A minibinder against a pyridoxamine 5'-phosphate oxidase family protein

The target, a pyridoxamine 5'-phosphate oxidase family protein from Actinomycetes, has this sequence: MIVVAVTFPARERSVAPMLDPFGLEVLGREQCLELLATAGIGRVVFTTRGLPAVQPVRFVLADDAVNFGAPAASPLFAAAHDGVVAFEADAFAPDLGSGWWVTVLGRARATRERARAWPASTADDRWIRIPLEVVSGRRLVG

The starting design is a 66-residue minibinder: SPLREMLKEAIRIAKELSKDDPQAKIVYEFLKKVSDEVGDEDLPVYGPIIMELRADLIQKLKERNS

The site consists of target strands and adjoining loops. The binder's second helix lies against the target's Val84, Leu105 and Val134. Its third helix runs from the target's Pro52, past Ser136 and Arg138, to a loop spanning Met18 to Phe22.

All structures and outcomes here are computed predictions, untested by experiment. Each round mutates the best design so far, called the template.

Round 1 makes E37L in the second helix, where the glutamate rests against the target's Thr47, near the like charge of Asp82. The variant ranks far lower and is dropped. Leucine only grazes the target's Thr47 and Gly50, so any relief of repulsion apparently fails to make up for a poorer fit.

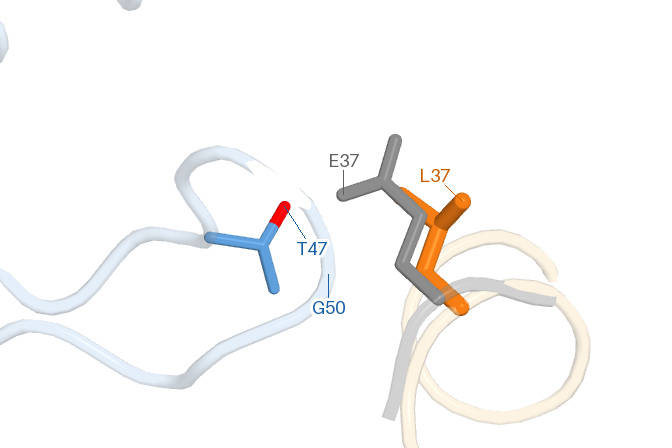
E37L, with the old side chain in gray, the new one in orange and the target's Thr47 and Gly50 in blue. Each close-up shows one of several predicted models, with close polar atoms joined by dashes; some don't hold up in repeat predictions, and the text doesn't count them.

Round 2 tries M51I, replacing a third-helix methionine that lies against the target's Phe22. The rank is about the same, and the template stays. Isoleucine scarcely reaches the ring, which suggests that this contact contributes little here.

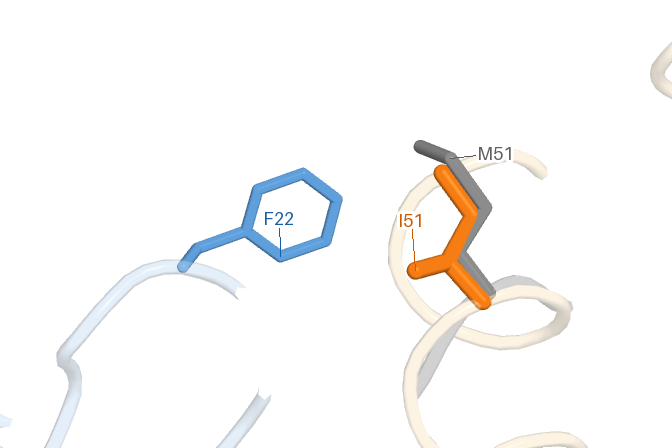
M51I beside the target's Phe22.

In round 3, E52Q alters a third-helix glutamate that hydrogen-bonds to the target's Thr103 and Ser136 and forms a salt bridge with Arg138. The result is a better predicted binder and becomes the template. Glutamine gives up the salt bridge and the Thr103 bond but stays against Arg138, bonding to the target's Trp101 and to both side chain and backbone of Ser136. An amide can donate as well as accept hydrogen bonds, which probably suits these partners.

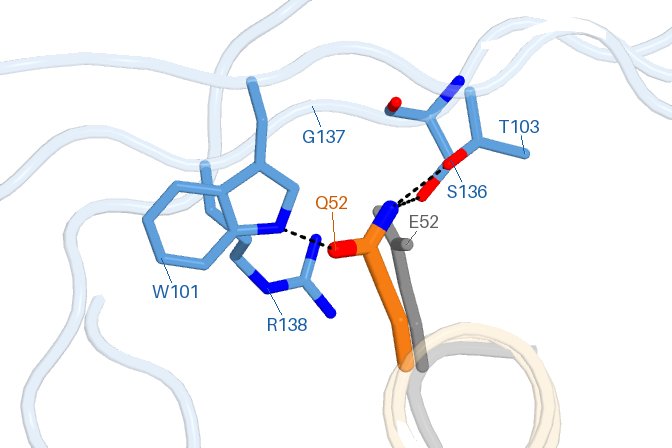
E52Q among the target's Trp101, Thr103, Ser136 and Arg138.

Round 4 applies E37Y to the glutamate beside the target's Thr47. This mutation is predicted to destabilize the complex and is discarded. Tyrosine makes only glancing contact with the target's Thr47 and Gly50, and the binder's Tyr46 loses its hydrogen bond to Thr47. Like leucine, the ring seems to find no snug place here.

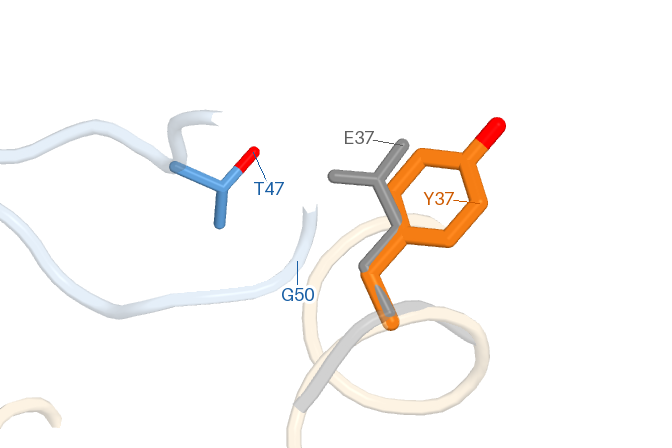
E37Y near the target's Thr47 and Gly50.

Round 5 introduces R54W in the third helix, where the arginine has no lasting contact with the target. The variant ranks higher, and the mutation is carried forward. Tryptophan settles against the target's Pro21 and Phe22, and the binder's Ala55 now meets Pro21 too. Proline and phenylalanine offer nonpolar faces to an indole ring, a likely source of the gain.

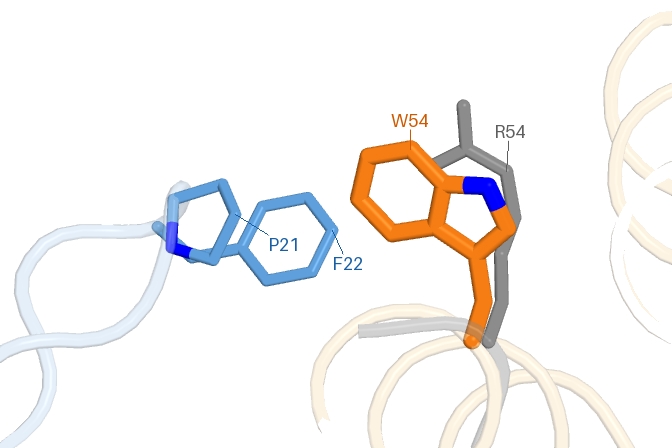
R54W with the target's Pro21 and Phe22.

In round 6, M51F replaces the methionine that touches the target's Phe22. It gives a poorer predicted binder and is not kept. Phenylalanine reaches the target's Pro21 and Phe22, but the binder's Trp54 loses its hold on Phe22. The two binder rings may be competing for one surface.

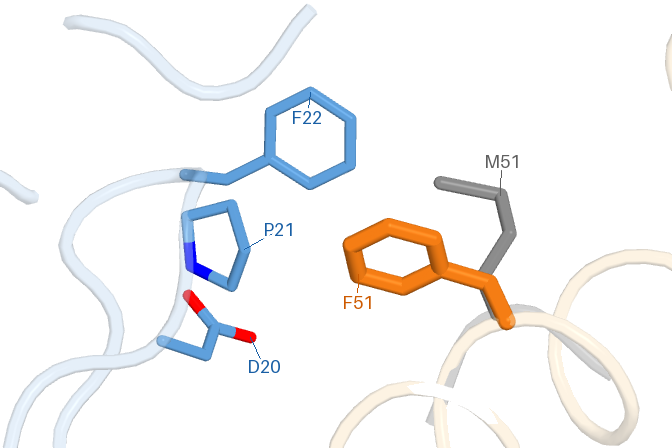
M51F beside the target's Asp20, Pro21 and Phe22.

Round 7 combines Q52S/A55I. The glutamine engages the target's Trp101, Ser136 and Arg138, while the alanine touches Pro21. The pair ranks far lower, leaving the template unchanged. Serine retains only a backbone hydrogen bond to Arg138. Isoleucine meets the target's Asp20 and Pro21, but the binder's Trp54 comes away from that loop. Lost hydrogen bonds, crowding or both could be responsible.

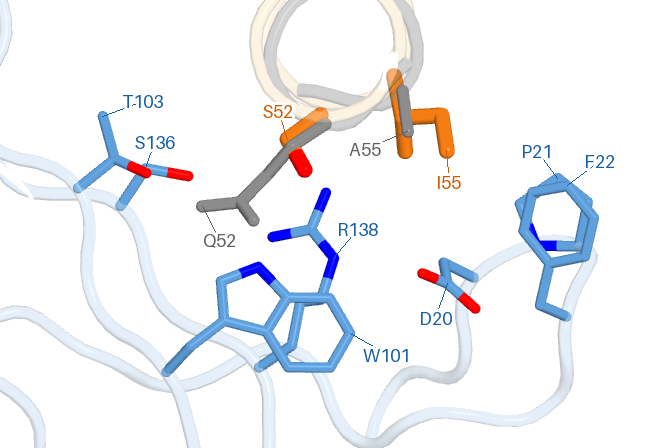
Q52S/A55I with the target's Asp20, Pro21, Trp101, Ser136 and Arg138.

Round 8 makes V27M/V45F, at binder valines that touch the target's Val134 and Pro52, respectively. Predicted stability hardly changes, and neither mutation is retained. Methionine keeps the Val134 contact, while phenylalanine spreads over the target's Val45, Pro52, Ala53 and Val54. The binder's Glu37 gains a hydrogen bond, but its Gln23 and Tyr46 lose theirs to the target's Glu133 and Thr47, so gains and losses may cancel.

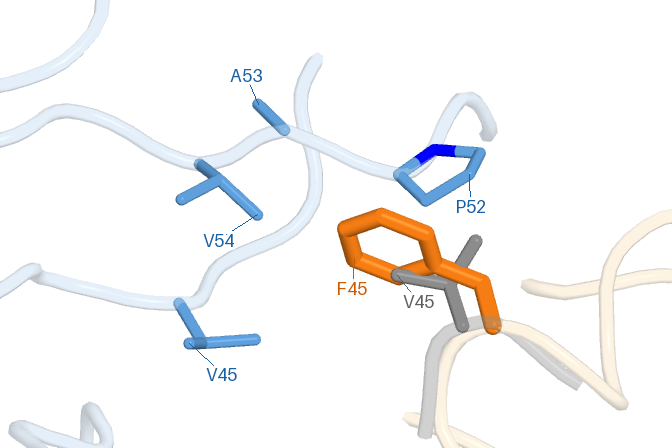
The binder's V45F against the target's Val45, Pro52, Ala53 and Val54.

In round 9, K33Y replaces a second-helix lysine that forms a salt bridge with the target's Asp82 and bonds to its backbone. The variant ranks about level with the template, which stays. Tyrosine instead leans on the target's Thr47 and bonds to that backbone, apparently an even trade.

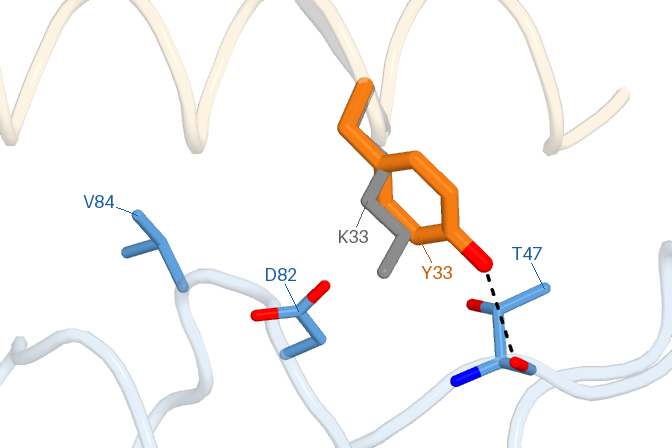
K33Y with the target's Thr47, Asp82 and Val84.

Round 10 tests F30N in the second helix, where the phenylalanine covers the target's Val84, Val85, Ala86 and Leu105. This is a far poorer predicted binder and is rejected. It cannot be placed on the target with confidence, so its contacts are unknown. A small polar side chain presumably cannot stand in for a ring on this hydrophobic patch.

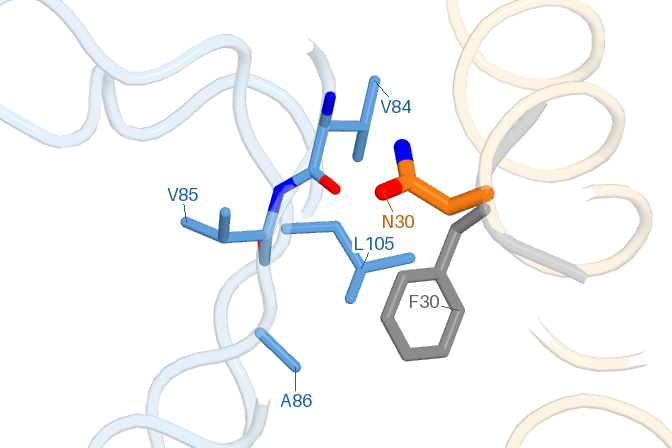
F30N, laid onto the earlier design's pose, with the target's Val84, Val85, Ala86 and Leu105.

Round 11 makes F30Y, changing the same ring over the same patch. The rank barely moves, and phenylalanine stays. Tyrosine preserves the nonpolar contacts and adds a hydrogen bond to the backbone of the target's Val45. The ring seems to be what matters, with the new bond perhaps only repaying the cost of taking a hydroxyl out of water.

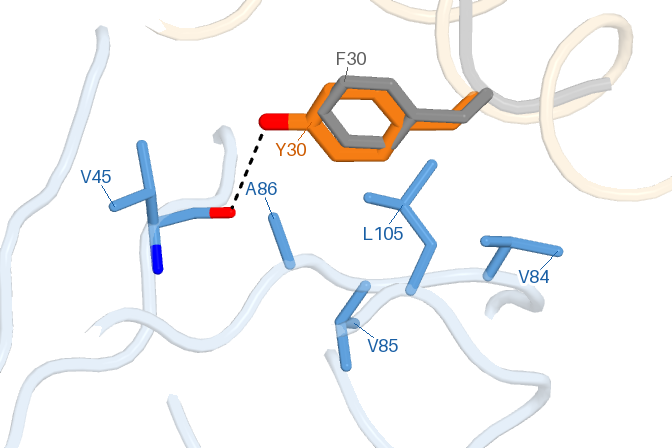
F30Y with the target's Val45, Val84, Val85, Ala86 and Leu105.

In round 12, Q52W replaces the glutamine bonded to the target's Trp101 and Ser136. The mutation is predicted to destabilize the complex greatly and is dropped. Tryptophan touches the target's Phe22, Leu24, Trp101 and Arg138 but makes none of glutamine's hydrogen bonds. Bulk appears to be no substitute for matched polar groups here.

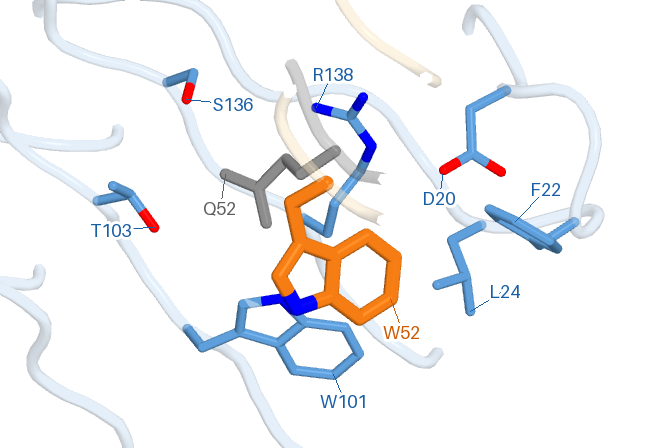
Q52W among the target's Phe22, Leu24, Trp101, Ser136 and Arg138.

Round 13 combines V38I/Q59L. The valine, in a binder loop, only brushes the target's Thr47, and the third-helix glutamine touches Met18. Together the mutations are predicted to stabilize the complex, and both enter the template. Isoleucine fits against the target's Thr47, Leu51 and Pro52, while leucine covers Met18, Asp20 and Pro21. The binder's Glu37 also gains a hydrogen bond to Thr47 as its Tyr46 loses one. Fuller nonpolar packing is the likely reason, though neither mutation can be credited alone.

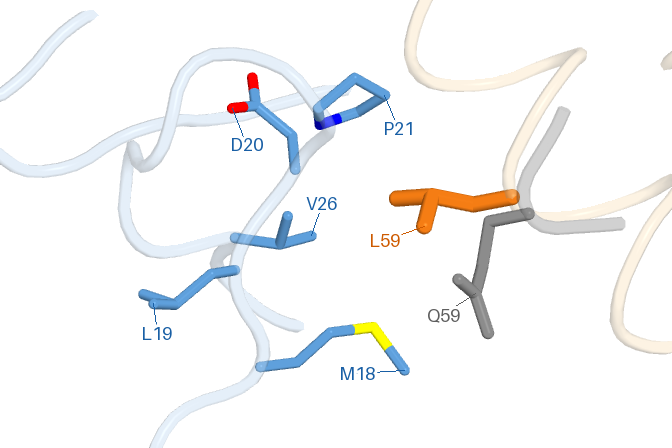
Q59L beside the target's Met18, Asp20 and Pro21.

Round 14 applies L59I to the leucine lying on the target's Met18, Asp20 and Pro21. The variant is a comparable predicted binder, and leucine stays. Isoleucine loses Met18 but keeps the others, suggesting some latitude in side-chain shape.

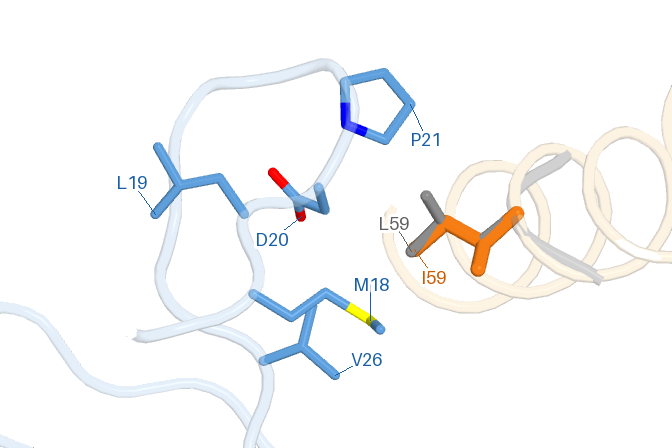
L59I beside the target's Met18, Asp20 and Pro21.

In round 15, K33T replaces the lysine paired with the target's Asp82. The rank is essentially unchanged, and the template stands. Threonine makes no persistent contact with the target, so the salt bridge probably adds little, as is common for ion pairs exposed to water.

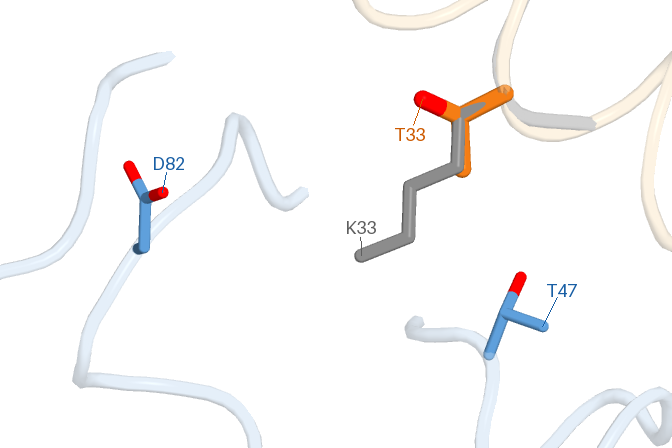
K33T near the target's Thr47 and Asp82.

Round 16 introduces L53R at a third-helix leucine that touches the target's Leu105. The variant ranks lower and is set aside. Arginine keeps that contact and hydrogen-bonds to the target's Thr103. The binder's Gln52 also bonds to Thr103, losing its links to Trp101 and the Ser136 backbone. This rearrangement, or the cost of partly burying a charge, may explain the decline.

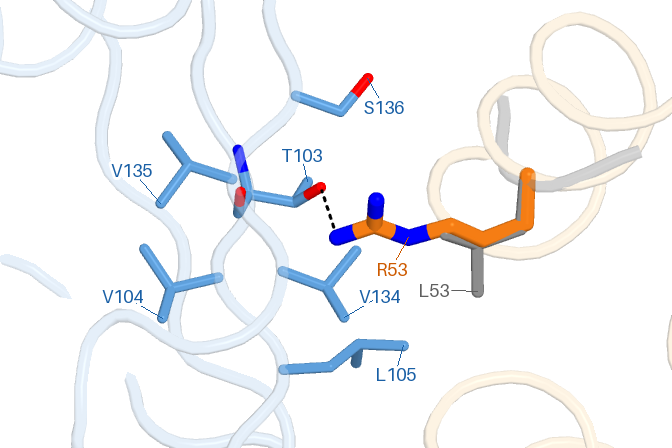
L53R with the target's Thr103, Leu105 and Ser136.

Round 17 makes E29Q, at a second-helix glutamate that forms a salt bridge with the target's Arg107. Predicted binding is about the same, and glutamate stays. Glutamine hydrogen-bonds to the same arginine, so the charge seems dispensable.

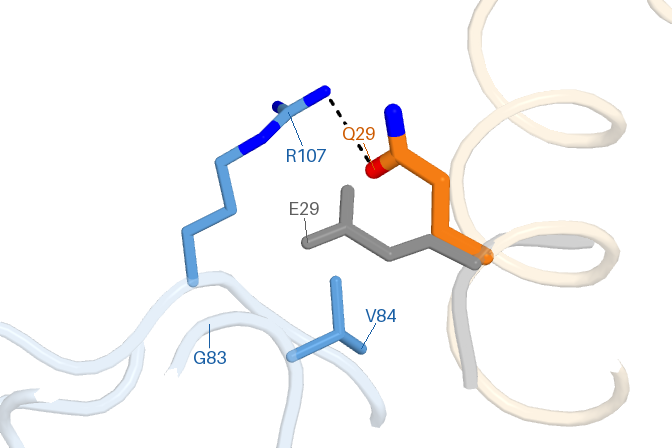
E29Q near the target's Gly83, Val84 and Arg107.

The best design carries V38I/E52Q/R54W/Q59L, ranks far higher than the start and has a confidently predicted interface: SPLREMLKEAIRIAKELSKDDPQAKIVYEFLKKVSDEIGDEDLPVYGPIIMQLWADLILKLKERNS

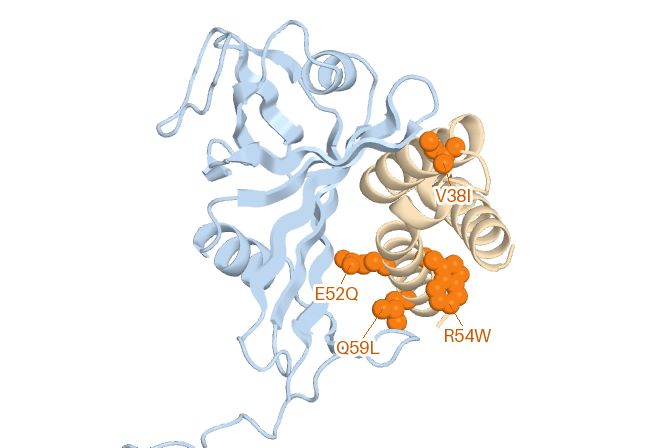
The final complex, with the target in pale blue, the binder in pale orange and the side chains that differ from the start as orange spheres.

The predictions favor an aromatic ring, phenylalanine or tyrosine, at binder position 30, over the target's hydrophobic patch around Val84 and Leu105. At position 52 they favor glutamine, whose amide reaches the target's Trp101 and Ser136, with leucine preferred to arginine beside it at 53. Tryptophan at 54 suits the target's Pro21 and Phe22. Isoleucine at 38 and leucine at 59 help as a pair, and isoleucine serves about as well at 59. Glutamate is the best of the residues tried at 37.

The same predictions argue against a small polar residue at binder position 30, leucine or tyrosine at 37, tryptophan at 52, and bulkier neighbors that draw the binder's Trp54 off the target's loop. The salt bridges from positions 29 and 33 can each be given up with little predicted cost. Added contacts appear to help most when they leave the interactions of the binder's Phe30, Gln52 and Trp54 intact.